Target, an immunoglobulin V-set domain-containing protein from Elapidae: QCYLLWVMKWAFEFSKLSVDHLITKSGENVTFKYWSNSDVAVNRMTWERVQPDCVDLIIQCADSEMPVYGSDYQNRVECISESSILLRDVTASDYGMYRFSYHKVNGENGTGWIKLTTNSNGKLKESI

Starting design, a 66-residue minibinder: SSPNNEDVIELLQIFLKQLSRLYRKLEEMYKKSSEEGKKKIKKLMEEVEVQKREVKEKIEKVKAQQ

Here is the predicted structure of the unmutated complex.
Amino acid sequence: QCYLLWVMKWAFEFSKLSVDHLITKSGENVTFKYWSNSDVAVNRMTWERVQPDCVDLIIQCADSEMPVYGSDYQNRVECISESSILLRDVTASDYGMYRFSYHKVNGENGTGWIKLTTNSNGKLKESI
Amino acid sequence: SSPNNEDVIELLQIFLKQLSRLYRKLEEMYKKSSEEGKKKIKKLMEEVEVQKREVKEKIEKVKAQQ
């Protein structure tokens, strides 16, 4: 279930590295999605939970195939579209870093990062 | 400053931890490998060390942009 993230220079262009921020509350469902050029269809995408000491598959979605579910996500995740998934019943352990990867029918690939967090990531409000 | 610099730094720190785990895994494989395999594994371990140095440099560069 837990595997190593292969982090090699050619796999990551450090000058283009960015992380999208997604905010949700515990107990809610959340939609992860990405944007790519819509002229070419995506035929496969993979979503992973990425932690310092562990990478877990969440789900792999492919056209005309049954999804491949990560063992810890079998009843909490589903493919919504060629570029989005639903994660149900978010808990505090779900906050953190996620990777998506996609493969288009023309051979183009893409990868990106999303940080899932709650309410402004610890921003405090004054109560006086 | 970039709107997601803190998130990028966090991701780069995750990369450092993952590279360290990869290095330790390669060390274990090195011990079990033939002499020919050891040469290939040592080259991979050297590449991991280069990558770790580059990630550390990028972290400092992103921090300097804050």

The site is largely hydrophobic, taking in the target's helical L4, L5, V7 and M8, its loop residues F14, L17, V19 and P52, and M97 and W113 on its strands. Target H21 and K115 form a polar edge. The binder lays helix 1 across this surface, while helix 2 reaches target M8 and F14. All verdicts on binding come from a predicted interface score, and the structures too are computed, not measured.

Each mutant is built on the best design so far, the incumbent, and compared with it. Substitutions are always in the binder.

What does E10K/R21K/L22R/E54D do to the starting design?

Result: The mutant is a far poorer predicted binder, with no reliable pose. In the incumbent, binder E10 forms a salt bridge with target K115, and binder R21 hydrogen-bonds to the backbone of target D53. Lysine at position 10 would put like charges together, a plausible but unisolated cause.

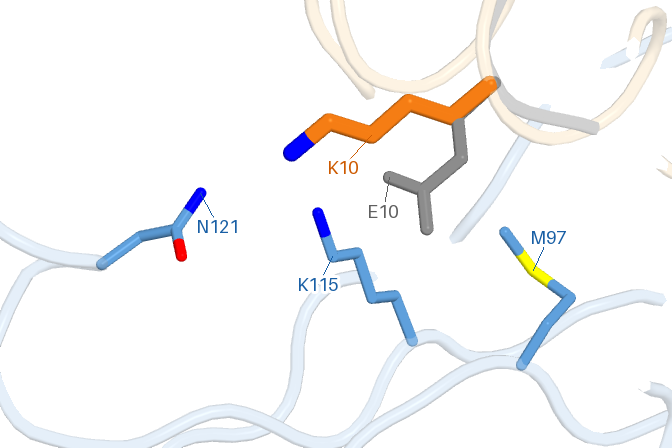
E10K overlaid on the earlier pose near target M97 and K115, with the old side chain gray, the new one orange and target residues blue. In every panel, a dashed line is a polar contact in that particular model; the text counts only contacts that most of the models share.

How does D7Q/V8Y/F15I fare?

Result: Predicted affinity is far lower, and the binder cannot be placed with confidence. D7Q removes the charge paired with target K115, V8Y adds bulk beside target L17 and S18, and F15I removes a ring lying against target L5, V7, F14 and W113. Their effects cannot be separated.

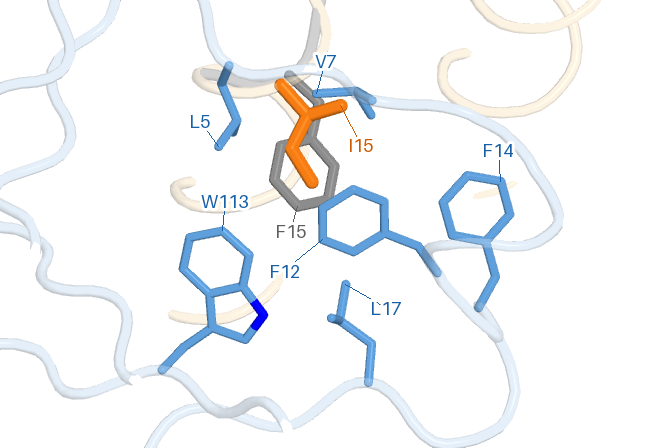
F15I overlaid on the earlier pose, among target L5, V7, F14 and W113.

What happens with F15L/Q18L/L22T, all in helix 1?

Result: This mutant comes out ahead in the prediction and becomes the incumbent. Binder Q18 gives up its hydrogen bonds to the target backbone, and the leucine replacing it nestles against target L5 and the stretch from Q51 to V55. Binder L15 keeps contact with target W113, while T22 adds a hydrogen bond to the backbone of target L5. Broader nonpolar packing at position 18 may help, though the three share the credit.

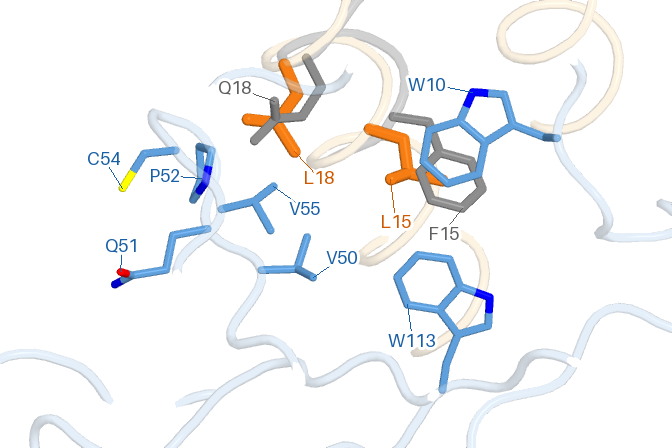
Q18L and F15L with target W10, Q51, P52, C54, V55 and W113.

What is the effect of D7L/V48A?

Result: Predicted affinity is higher, and both substitutions are kept. Binder L7 trades the aspartate's hydrogen bond and salt bridge for packing against target V19, H21 and K115. Binder E10 also settles against target K115, so one acid may be enough there. In helix 2, binder A48 loses the valine's contact with target V7 and only grazes target M8.

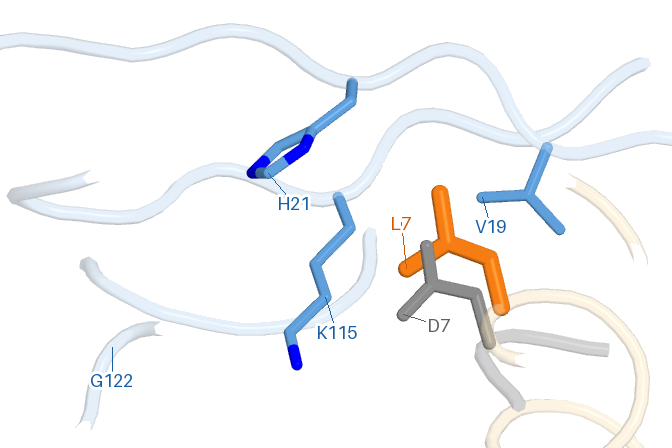
D7L beside target V19, H21 and K115.

How does L19F/E54R compare?

Result: The mutant is superior by the score and takes over as incumbent. Binder F19 holds on to target V7 but loses M8. In helix 2, R54 rests against target F14, which the glutamate hardly reached. Arginine's long side chain suits an aromatic neighbor and may explain the gain, though binder T22 and M29 also pick up contacts.

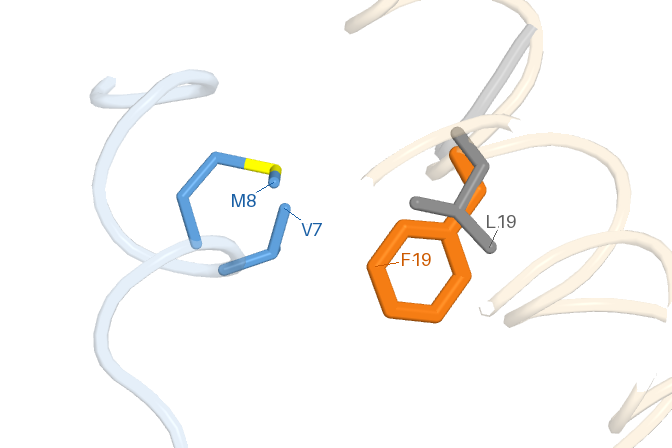
L19F next to target V7 and M8.

What does V8H/E47M/R54I do?

Result: It falls behind in the prediction. Binder H8 adds a hydrogen bond to the backbone of target L17, and M47 reaches target M8 and F12. However, binder I54 only brushes target F14, and binder N4 loses its hold on target S18 and V19. These losses may outweigh the new contacts.

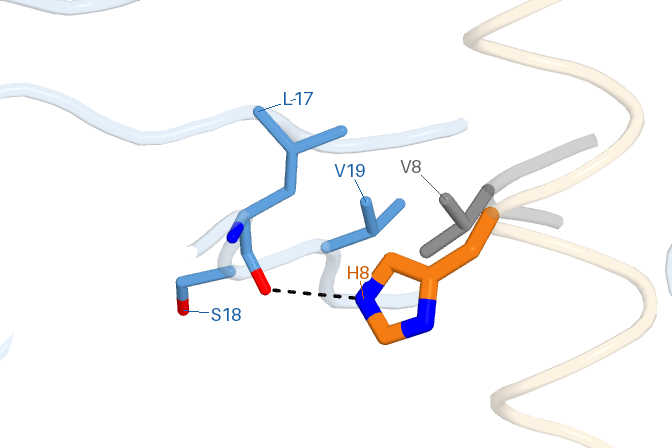
V8H alongside target L17, S18 and V19.

What about L18I/F19N/Q51I?

Result: This is a poorer predicted binder. Binder L18 spans target V7, W10 and P52 through V55, whereas I18 keeps only P52, perhaps because isoleucine branches closer to the backbone. Binder N19 all but loses target V7, and the new contacts of binder I51 with target V7 and M8 apparently do not compensate.

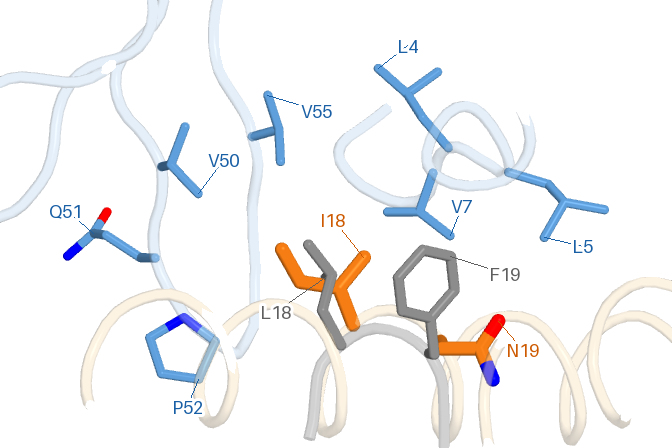
L18I and F19N with target L5, V7, P52 and V55.

How does the design respond to L15A/Q51L/K58R?

Result: The mutant is far inferior by the score and has no dependable pose. Binder L15 sits against target F12 and W113, and alanine probably leaves a gap beside these rings. Binder K58, which hydrogen-bonds to the backbone of target F14, and the lightly engaged binder Q51 change too, so the cause is uncertain.

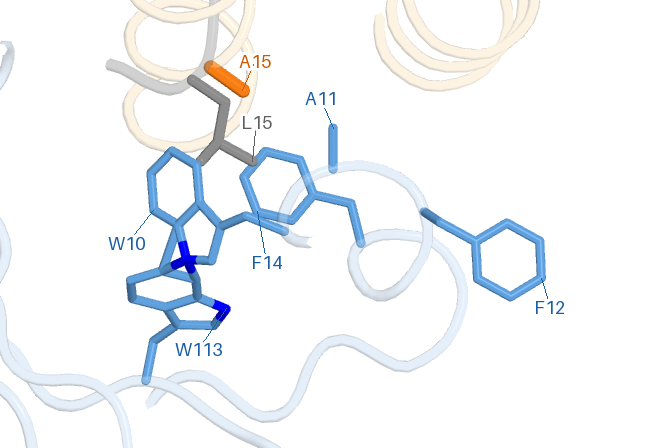
L15A among target W10, F12, F14 and W113.

What follows from L18N/F19N/L26K/L44F?

Result: Predicted affinity is much lower. Binder N18 hydrogen-bonds to the backbone of target L5, Q51 and P52 but gives up the leucine's broad packing. Binder N19 leaves target V7 for W6, which binder F44 also meets, and binder K26 loses target L5. The added hydrogen bonds seem a poor exchange for buried nonpolar surface.

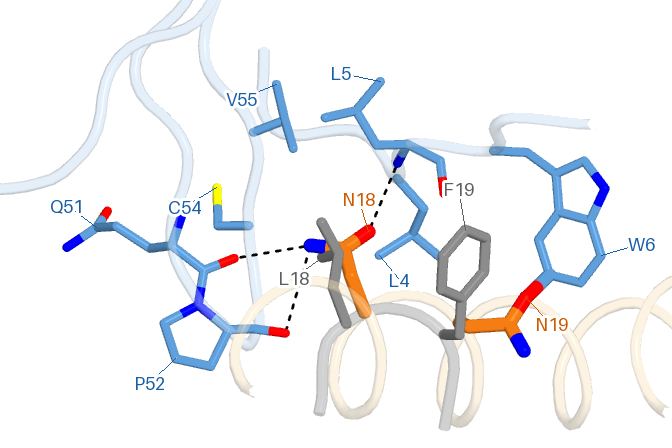
L18N and F19N with target L5, W6, Q51 and P52.

Where does N4L/E10R/K25R/E47D land?

Result: It comes out far behind in the prediction, without a trustworthy pose. In the incumbent, binder N4 hydrogen-bonds to the backbone of target V19, which a leucine side chain cannot do. E10R again sets a positive charge opposite target K115. Both reversals at position 10 accompany a steep drop, suggesting that the acid matters, though neither is tested alone.

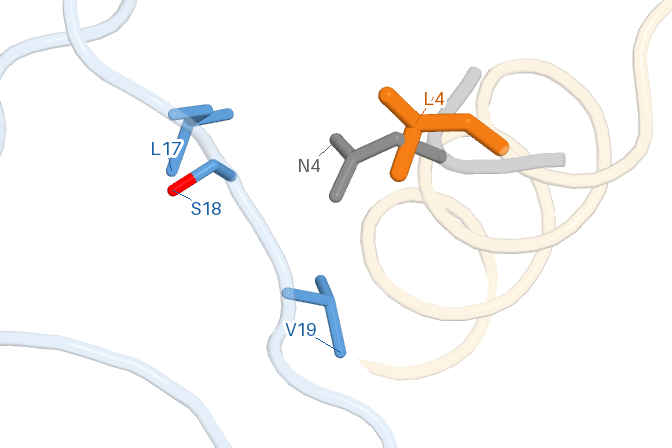
N4L overlaid on the earlier pose, beside target L17, S18 and V19.

What does K17S/F19L/K25Q/E47Q change?

Result: The mutant is a better predicted binder and becomes the incumbent. Binder S17 keeps the lysine's contact with target P52 and adds a hydrogen bond to its backbone. Position 19 returns to leucine, still against target V7, so the ring appears dispensable. Binder Q25 and Q47 hardly engage the target, but binder R54 gains a hydrogen bond to the backbone of target F12. The new backbone bonds may contribute.

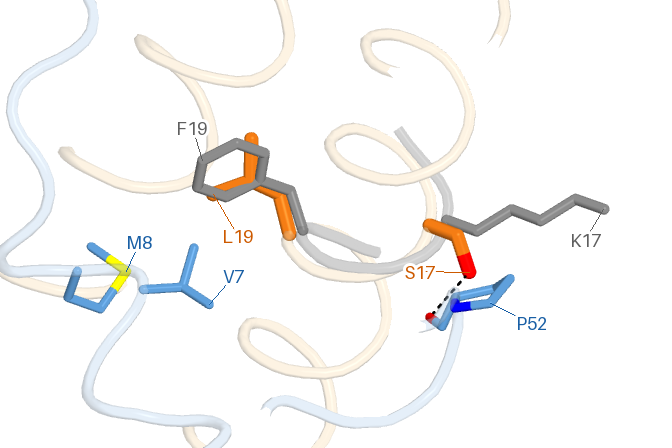
F19L and K17S with target V7, M8 and P52.

What happens with V55A/Q65K, both in helix 2?

Result: Predicted affinity is about the same, so the incumbent stays. Binder A55 still touches target F14, and position 65 has no lasting target contact with either side chain. A small residue seems sufficient at binder position 55.

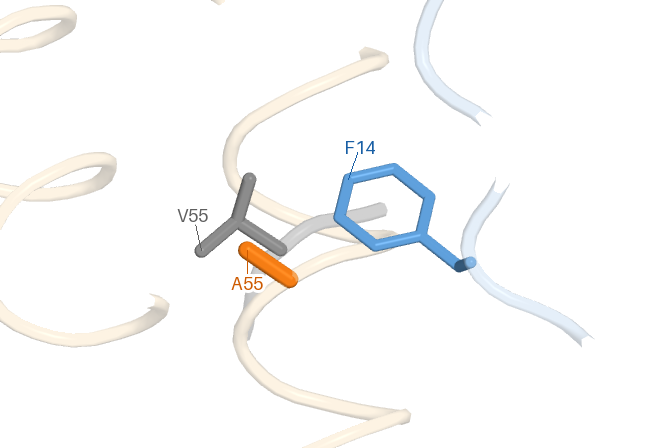
V55A against target F14.

How does N4H/L15V/M29Y/K58I perform?

Result: It is inferior by the score. Binder V15 keeps target W10 and F12 but no longer reaches W113. Binder H4 and I58 lose the hydrogen bonds to the backbone of target V19 and F14, respectively, and binder Y29 lets go of target L5. Any of these losses could contribute.

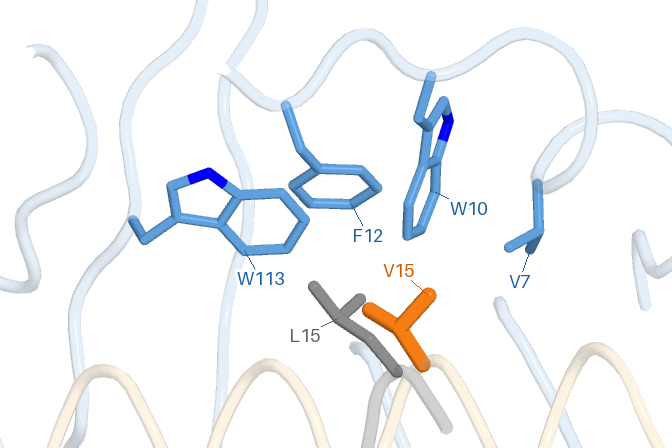
L15V with target V7, W10, F12 and W113.

What is the effect of Q51N/V55A?

Result: The mutant is roughly level in the prediction and is not adopted. Binder N51 still meets target F12, and binder A55 target F14. A hydrogen bond to the target backbone is lost at binder R54 and another gained at Q47. Both substituted positions appear to tolerate shorter side chains.

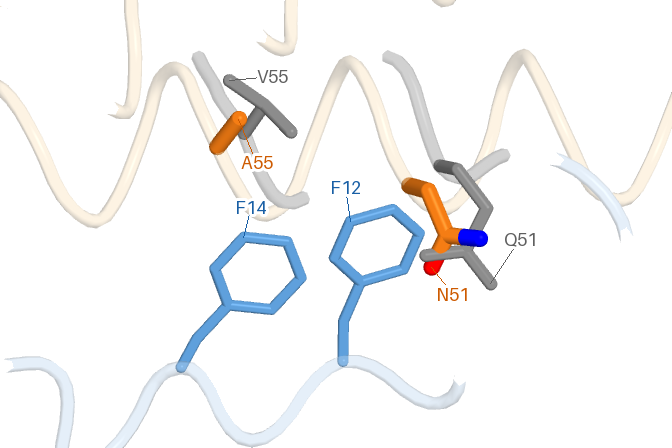
Q51N and V55A beside target F12 and F14.

How does I14T/L19M/R21N fare?

Result: Predicted affinity is lower. Binder T14, smaller and more polar than isoleucine, keeps target Q51 and P52 but loses M97. Binder N21 exchanges contact with target D53 for a hydrogen bond to the backbone of target P52, while binder M19 keeps target V7 and adds F12. Uncovering target M97 and removing the positive charge near D53 are both plausible costs.

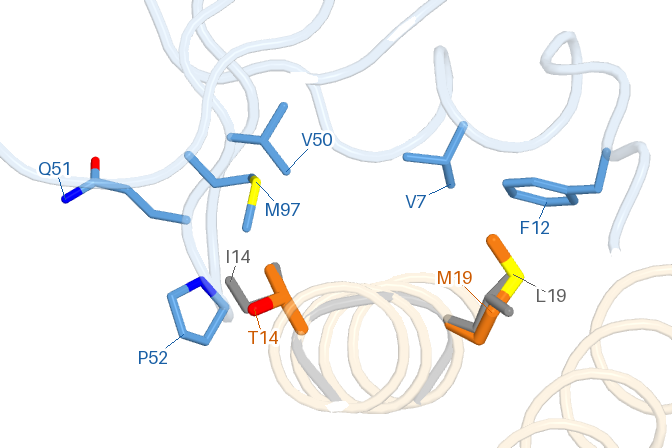
I14T and L19M with target V7, F12, P52 and M97.

What does L15A/Q47N/V55E/K58E do?

Result: This is a far poorer predicted binder, with no confident placement. Alanine again removes most of the binder side chain that meets target W10, F12 and W113. V55E and K58E also bring two acids up to target F14, whose nonpolar ring offers them no counter-charge. Either change could be costly.

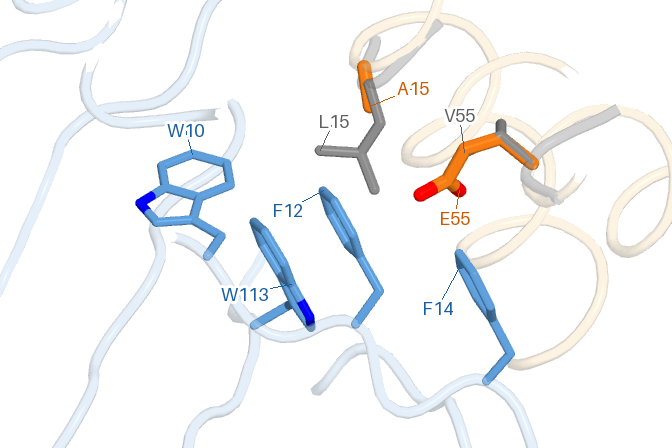
L15A and V55E overlaid on the earlier pose, with target W10, F12, F14 and W113.

How does V8I/L15I/Q51N compare?

Result: It is about equal by the score, and the incumbent stays. Binder I8 keeps target L17 and S18, binder N51 keeps target F12, and binder I15 loses target W10 but retains F12 and W113. Isoleucine is therefore tolerated at position 15 here, so the earlier failure of D7Q/V8Y/F15I may reflect its other substitutions or its different background.

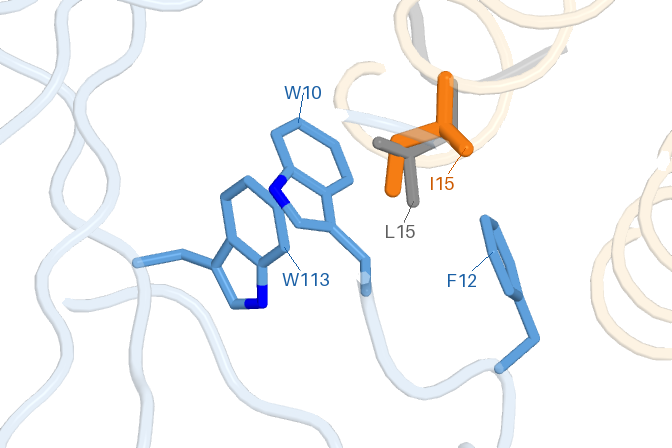
L15I with target W10, F12 and W113.

The best design overall carries D7L/F15L/K17S/Q18L/L22T/K25Q/E47Q/V48A/E54R. It is a far better predicted binder than the start, with a confidently modelled interface.

Final design: SSPNNELVIELLQILLSLLSRTYRQLEEMYKKSSEEGKKKIKKLMEQAEVQKRRVKEKIEKVKAQQ

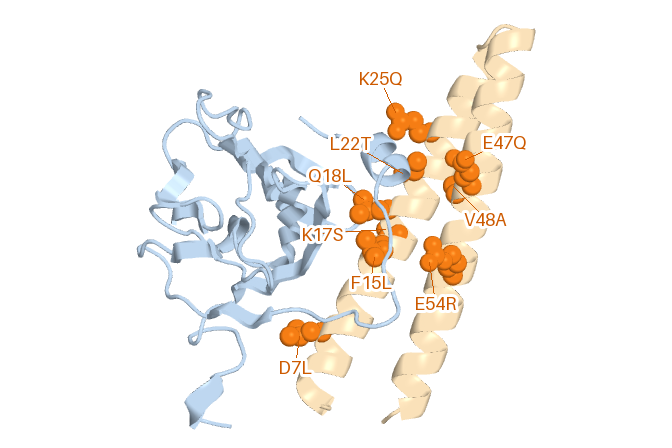
The whole final complex, with the target pale blue, the binder pale orange and side chains that differ from the start as orange spheres.

Because every mutant combines substitutions, the lessons for single positions are inferences. The predictions favor a hydrophobic face on binder helix 1: L7 against target V19, H21 and K115, L11 and I14 over target M97, leucine or isoleucine at 15 reaching target W113, L18 along target P52 to V55, and leucine or phenylalanine at 19 against target V7.

Around that face, they favor an acid at binder position 10 opposite target K115, R21 near target D53, and N4, S17 and T22 hydrogen-bonding to the target backbone. On binder helix 2, the long side chains of R54 and K58 suit target F12 and F14, while positions 51 and 55 can be shortened.

The changes to avoid in the binder, as far as the predictions show, are a positive charge at 10, alanine or valine at 15, isoleucine at 18, asparagine at 18 or 19, and acids at 55 and 58 beside target F14.